Biochemist: What is the target, and where does the binder sit?

Structural biologist: It is a bacterial protein containing a VRR-NUC domain. The site is mostly helical, with exposed lysines and arginines beside an aromatic patch. These structures and outcomes are computed predictions, untested by experiment.

Biochemist: The binder is a nanobody, and both chains are numbered sequentially.

Target: MPKKKKPLIPLLPEVMDFRLANDERLEKKIQSDIMKYLKSVPYSSFAKIAQGPWSKDGVSDIVGCFYGRSVVMEVKRKTTEPTALQATYLNDNVKARGFSAVVRSVPDAKEVIRRIWFQIRNEI

Starting binder: QVQLVESGGGLAKPGGSLRLSCVATGTISSNIDMGWYRQAPGKDRELVAEIYSVGIITYADSVKGRFTISRDDAKNAVYLQMSDLKSEDTAVYYCNIEGFTIPGRNLDIEDYWGQGTRVTVSS

Computed backbone of the complex, before any changes:
Amino acid sequence: MPKKKKPLIPLLPEVMDFRLANDERLEKKIQSDIMKYLKSVPYSSFAKIAQGPWSKDGVSDIVGCFYGRSVVMEVKRKTTEPTALQATYLNDNVKARGFSAVVRSVPDAKEVIRRIWFQIRNEI
Amino acid sequence: QVQLVESGGGLAKPGGSLRLSCVATGTISSNIDMGWYRQAPGKDRELVAEIYSVGIITYADSVKGRFTISRDDAKNAVYLQMSDLKSEDTAVYYCNIEGFTIPGRNLDIEDYWGQGTRVTVSS
Repeated sequence: MPKKKKPLIPLLPEVMDFRLANDERLEKKIQSDIMKYLKSVPYSSFAKIAQGPWSKDGVSDIVGCFYGRSVVMEVKRKTTEPTALQATYLNDNVKARGFSAVVRSVPDAKEVIRRIWFQIRNEI
Repeated sequence: QVQLVESGGGLAKPGGSLRLSCVATGTISSNIDMGWYRQAPGKDRELVAEIYSVGIITYADSVKGRFTISRDDAKNAVYLQMSDLKSEDTAVYYCNIEGFTIPGRNLDIEDYWGQGTRVTVSS
């Protein structure tokens, strides 16, 4: 059996991590539909981040804001988890008072938006 | 105020078909997501199917290939065509709509549920 890999960096409790639906499509298809959904969300601005040799390490797949708040989302398939660099980025955004999430389907992204809205509605 | 009226439930034999309908009355926003959930006795409510305002459709694994969700925006209606019914599909089925509204430039989330329609699949 293969050895255990390096220890994972745990996500902070404030990082939302959902599995509300089982989407077995390729990660790119899941990401594309999540972006389509997010474009329909009022008072939001989201961009898909293209990864290349000059990209910042660990930057989430989707970065933007919702109602003035920083929001980052890492897109994963059902059985995969953020890498150590991705987890660090998600955690750092939460430490900076932003919202961070791991999403694996459109229902997950919808729940992220709902959770953020209900939290910020109580602060305003 | 919005009211959701479900219809089309009832008794079916295994392998049979039923068509659920849900019509929203009252004033609703134009960018709504519509869906069907179900709850069997002693179990949690679970998603069956959802159709988003942007056209994305999601199905539970247990119903893929057997159920088809559709919507008619002119009627504010959502439908669930259920085929190849199994005893495991026995539940109360709930219609749901959710969408954003902007009352006076403030954002809000509408979330409405029907009273449910019973589907029983038995020999």

How do they meet?

Structural biologist: The binder's CDR2 lies against the target's Lys36, Tyr37 and Val106, while CDR3 reaches Pro42, Tyr43 and Trp117. Acidic binder residues pair with the target's Lys110, Arg114 and Arg121. This design is our initial baseline.

Biochemist: Would ordering Y52L with L107Y give me a better binder?

Structural biologist: No, a far worse one, by prediction. In CDR2, Tyr52 packs against the target's Tyr37, Val106 and Lys110; in CDR3, Leu107 nestles among its Pro42, Tyr43, Phe66, Tyr67 and Trp117. The variant has no reliable pose, and either swap could be responsible.

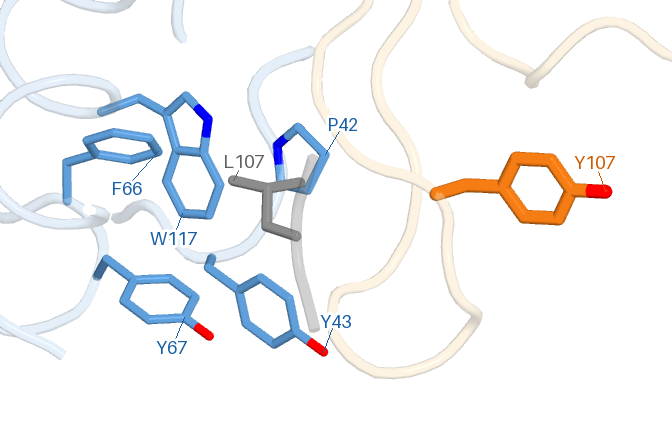
L107Y overlaid on the earlier pose near Pro42, Tyr43 and Trp117, with the old side chain gray, the new orange and target residues blue. Only one of the repeated predictions is pictured each time, with dashes for its possible hydrogen bonds; the discussion ignores those that don't recur across predictions.

Biochemist: Say whether V54P, in CDR2, hurts or helps binding.

Structural biologist: It is predicted to hurt badly. Val54 packs against the target's Lys36 and makes a backbone hydrogen bond to it. With proline, the binder cannot be placed confidently. Proline lacks an amide hydrogen and restricts the backbone, so it may distort this loop.

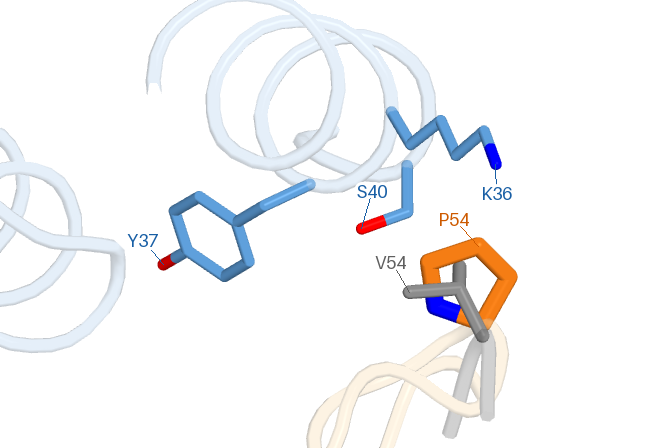
V54P beside the target's Lys36, Tyr37 and Ser40.

Biochemist: Does Y52H with D108N strengthen or weaken the complex?

Structural biologist: It weakens the modelled complex greatly. The smaller His52 only grazes the target's Tyr37 and Lys110. In CDR3, neutral Asn108 gives up the salt bridge to the target's Arg121 and just brushes Trp117. Packing and charge pairing go together, so I cannot separate their costs.

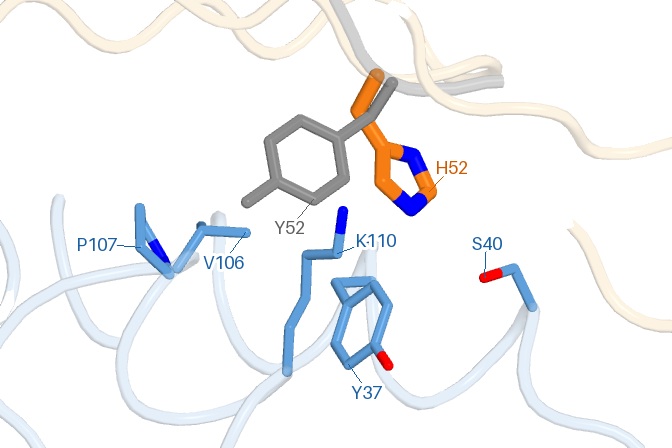
Y52H near the target's Tyr37, Val106 and Lys110.

Biochemist: Is the variant with I56K and E98P worse at binding than the baseline?

Structural biologist: Yes, far worse in the prediction. Ile56, in CDR2, rests on the target's Asp33, Lys36 and Val106, while Glu98, in CDR3, pairs with its Arg114. No convincing pose remains. Lysine beside Lys36 could be repelled, and proline removes an acid, but neither swap is isolated.

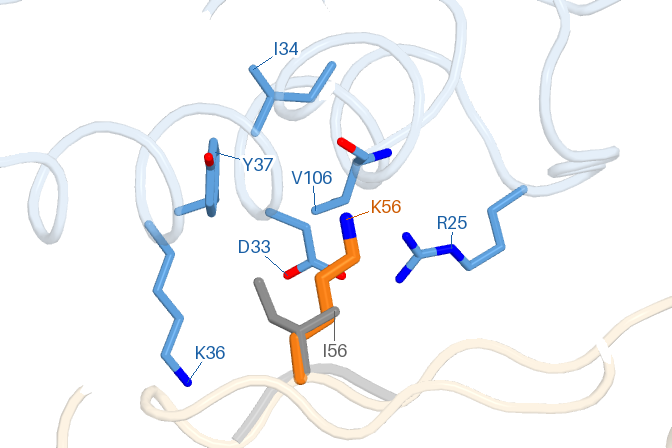
I56K overlaid on the earlier pose near the target's Asp33, Lys36 and Val106.

Biochemist: Does I56Q alone weaken or strengthen the association?

Structural biologist: It sharply weakens the predicted association, and the pose becomes uncertain. Isoleucine's branched hydrocarbon can cover the target's Val106 and the nonpolar stem of Lys36. I infer that a flexible, polar glutamine does that poorly.

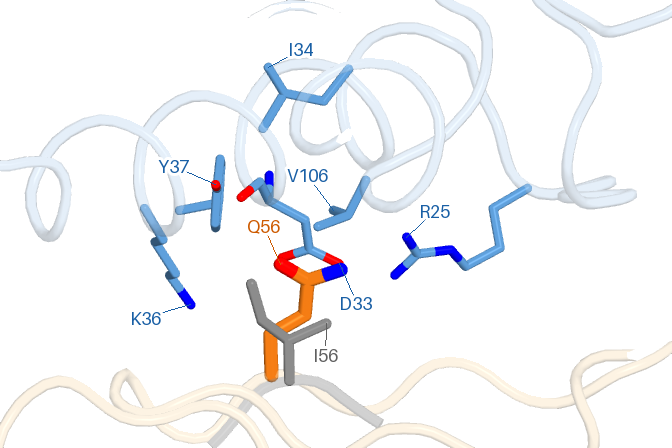
I56Q among the target's Asp33, Lys36 and Val106.

Biochemist: What's the binding outcome of T58V with N106R?

Structural biologist: A predicted improvement, and both swaps enter the baseline. In CDR2, Val58 packs against the target's Pro107 as threonine does, with a methyl replacing the hydroxyl. In CDR3, Asn106 hardly reaches the target's Tyr67, whereas the longer Arg106 hydrogen-bonds to the backbone of its Ile124. Either change might supply the gain.

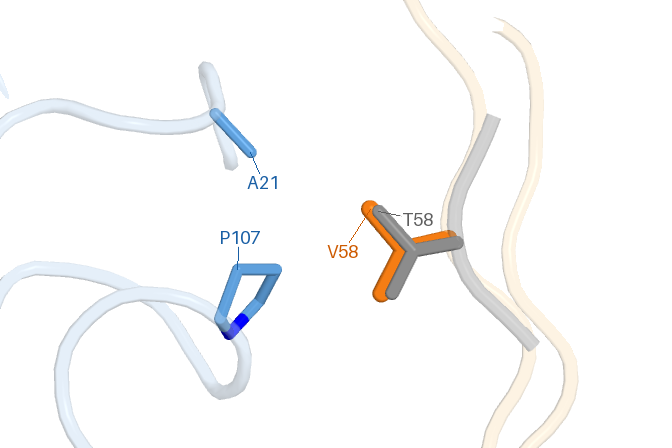
T58V beside the target's Ala21 and Pro107.

Biochemist: Would ordering V54P with E98L improve on that?

Structural biologist: No, expect a much worse binder. Val54's contacts with the target's Lys36 and Glu98's salt bridge to its Arg114 give way to an unreliable pose. V54P is already damaging alone on the starting design, so this says little about leucine at 98.

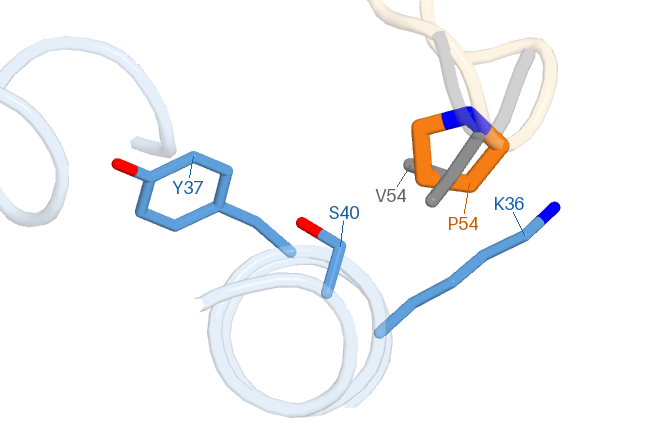
V54P overlaid on the earlier pose near the target's Lys36, Tyr37 and Ser40.

Biochemist: Does L107F help or hurt?

Structural biologist: It helps predicted binding and joins the baseline. Phe107 keeps leucine's packing partners on the target, Pro42, Tyr43, Phe66, Tyr67 and Trp117, though it loses a backbone hydrogen bond to Trp117. A larger, flat ring plausibly fills this aromatic patch better.

Neighbouring contacts shift too. The binder's Glu98 gains a salt bridge to Lys110, and its Asp108 bonds to Trp117 and Arg121. Meanwhile its Phe100 leaves Ile113, and its Ile102 and Arg105 let go of Tyr43.

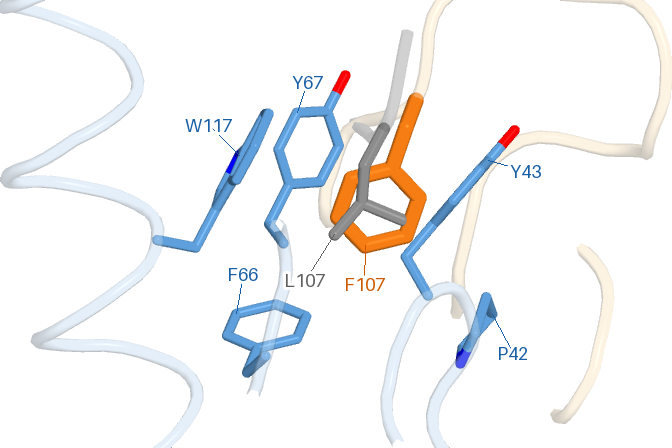
L107F among the target's Pro42, Tyr43, Phe66, Tyr67 and Trp117.

Biochemist: Does E98D strengthen or weaken the complex?

Structural biologist: Neither, as modelled, so the baseline keeps Glu98. Glutamate packs against and pairs with both Lys110 and Arg114 on the target; the shorter aspartate keeps just the Lys110 salt bridge. That suggests the full reach is dispensable while the charge remains.

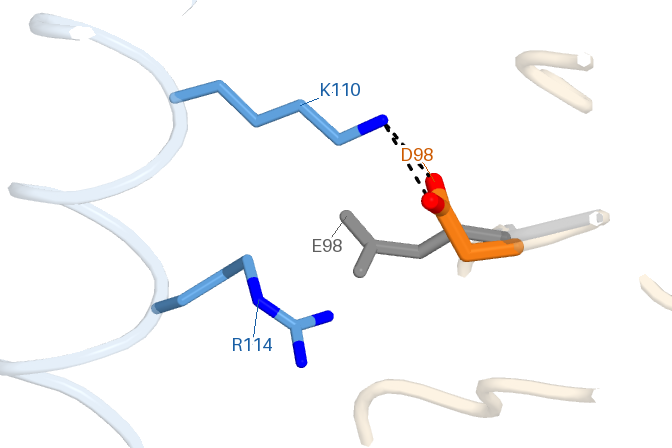
E98D near the target's Lys110 and Arg114.

Biochemist: Is V54S with D108W worse than the baseline?

Structural biologist: Yes, predicted binding is far worse. Ser54 retains valine's packing and backbone bond with the target's Lys36. Trp108 lies against the target's Trp117 but forfeits aspartate's hydrogen bond there and its salt bridge to Arg121. The binder's Ile109 also leaves Phe118, though a few contacts form elsewhere. Losing the acid is a plausible cause, but serine may contribute.

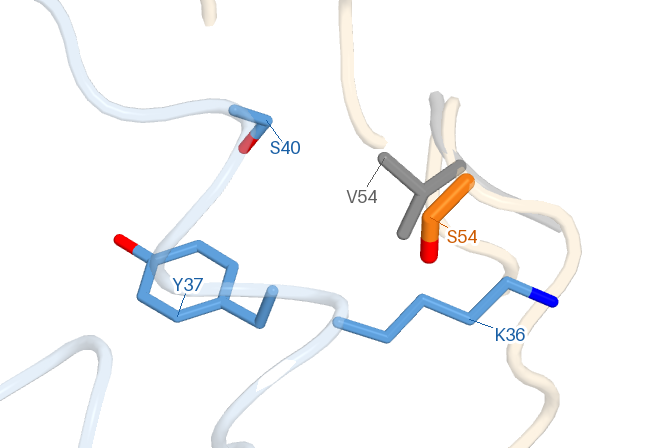
V54S beside the target's Lys36, Tyr37 and Ser40.

Biochemist: Do Y52R and I56L together weaken or strengthen the association?

Structural biologist: They weaken it severely in the prediction, leaving no trustworthy pose. Arginine replaces a ring that packs on the target's Lys110 with a like charge, and leucine moves the branch point that isoleucine presents to its Val106. Either could disturb CDR2.

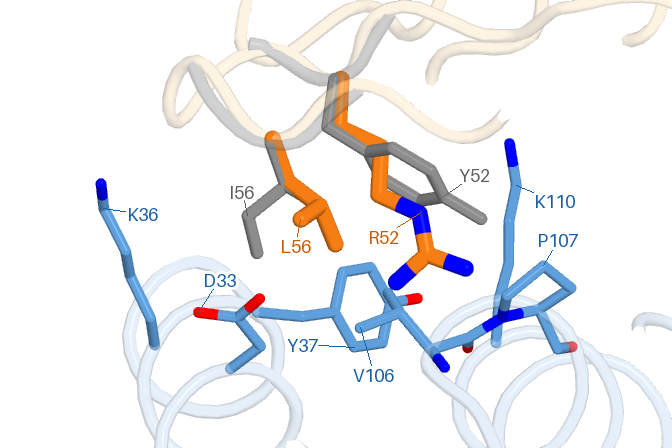
Y52R and I56L overlaid on the earlier pose near the target's Lys36, Tyr37, Val106 and Lys110.

Biochemist: What does I56E do to binding?

Structural biologist: It brings a large predicted reduction, with no dependable pose. Glutamate might seem suited to the target's Lys36, but isoleucine also touches its Asp33 and Val106. As with glutamine, losing hydrophobic packing is the likely problem, perhaps compounded by repulsion from that aspartate.

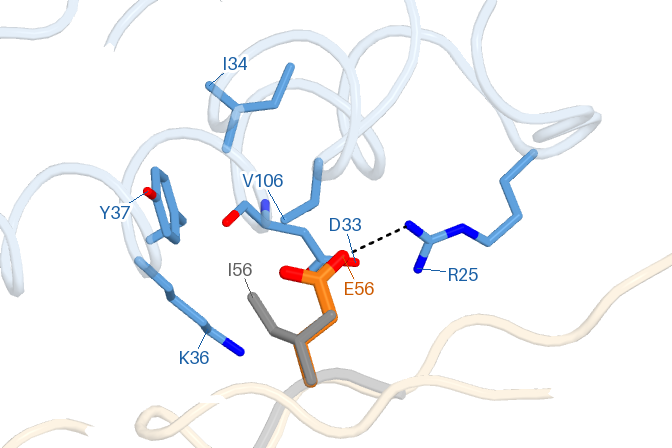
I56E among the target's Asp33, Lys36 and Val106.

Biochemist: Would ordering Y52W with E98Y give me a better binder?

Structural biologist: No, the prediction is far worse. Trp52 keeps the target's Tyr37 and Val106 but trades Lys110 for its Asp33 and Lys36. Tyr98 hydrogen-bonds to Tyr37 and packs on it and Lys110, at the cost of both salt bridges. The binder's Glu50 also loses Lys110, and its Val54 loses Lys36. The two bulky rings seem to displace established contacts.

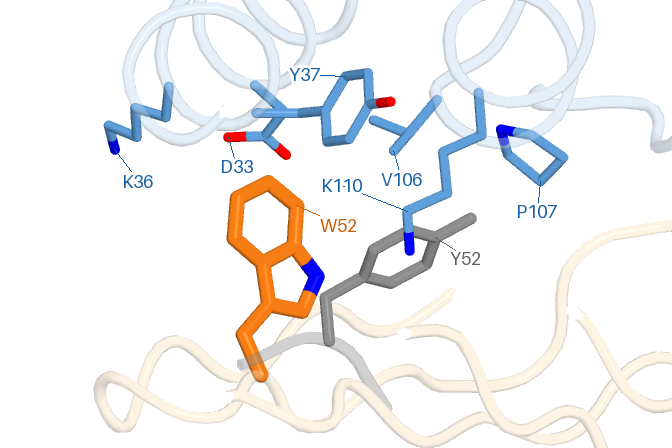
Y52W near the target's Asp33, Lys36, Tyr37 and Val106.

Biochemist: Say whether V54D hurts or helps.

Structural biologist: It hurts predicted binding greatly. Valine's packing and backbone bond with the target's Lys36 give way to glancing contact with Lys36 and Tyr37. No salt bridge forms, so a nearby opposite charge apparently cannot replace a close fit.

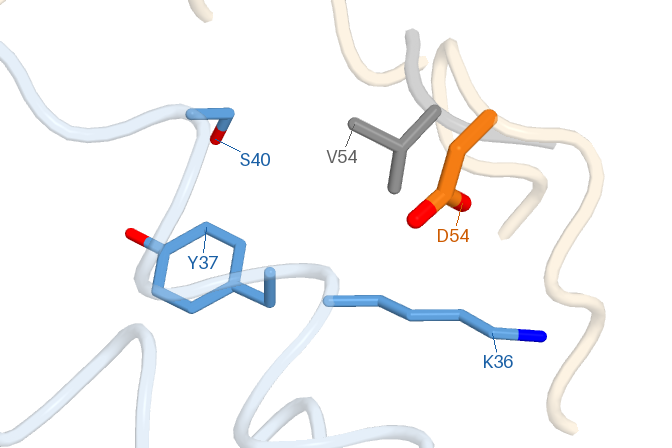
V54D near the target's Lys36 and Tyr37.

Biochemist: Does V54Y strengthen or weaken the complex?

Structural biologist: It weakens the computed complex considerably. Tyrosine packs against the target's Lys36 and Tyr37, but the backbone hydrogen bond disappears, and the binder's Ile109 loses Phe118. The ring may be too large to let the loop settle.

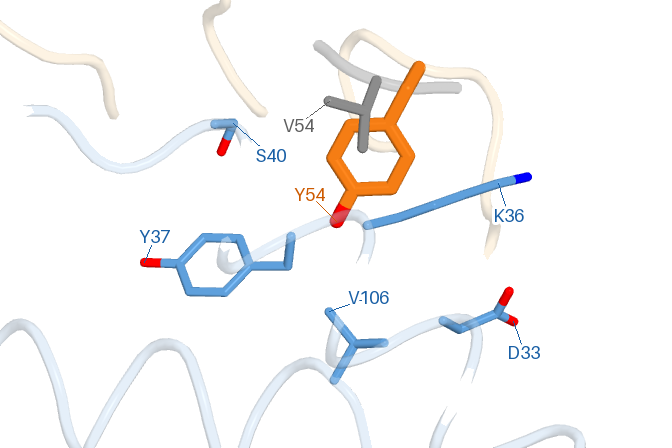
V54Y near the target's Lys36, Tyr37 and Ser40.

Biochemist: Which design comes out best across these steps?

Structural biologist: The one carrying T58V, N106R and L107F. It has a confidently modelled interface and is predicted to bind far better than the start.

Final binder: QVQLVESGGGLAKPGGSLRLSCVATGTISSNIDMGWYRQAPGKDRELVAEIYSVGIIVYADSVKGRFTISRDDAKNAVYLQMSDLKSEDTAVYYCNIEGFTIPGRRFDIEDYWGQGTRVTVSS

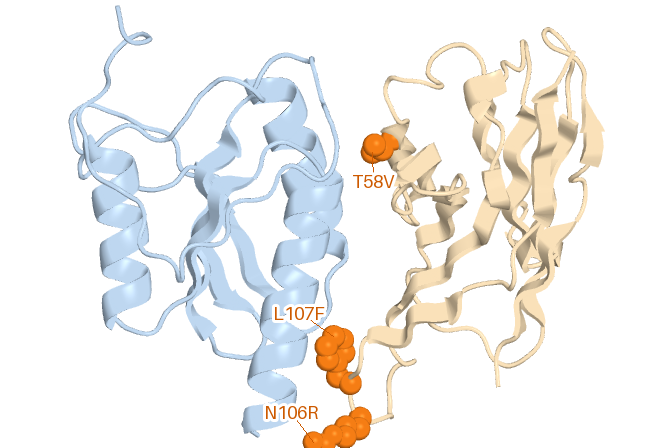
The final complex, with the target pale blue, the binder pale orange and the changed side chains as orange spheres.

Biochemist: What does this target want from a binder?

Structural biologist: The predictions favor a snug CDR2: Tyr52 against the target's Tyr37, Val106 and Lys110, compact Val54 with its backbone bond to Lys36, and hydrophobic Ile56 over Val106. In CDR3, they favor phenylalanine at 107 for the aromatic patch. Val58 and Arg106 are supported only as a pair.

The best model also sets the binder's Asp33, Glu50 and Glu98 against the target's Lys110, Glu98 and Asp111 against Arg114, and Asp108 against Arg121. Aspartate serves about equally at 98.

The predictions argue against proline, aspartate or tyrosine at 54, and polar or charged residues at 56. Replacing Tyr52 or removing the acid at 98 or 108 also looks risky, although that evidence comes entirely from paired swaps.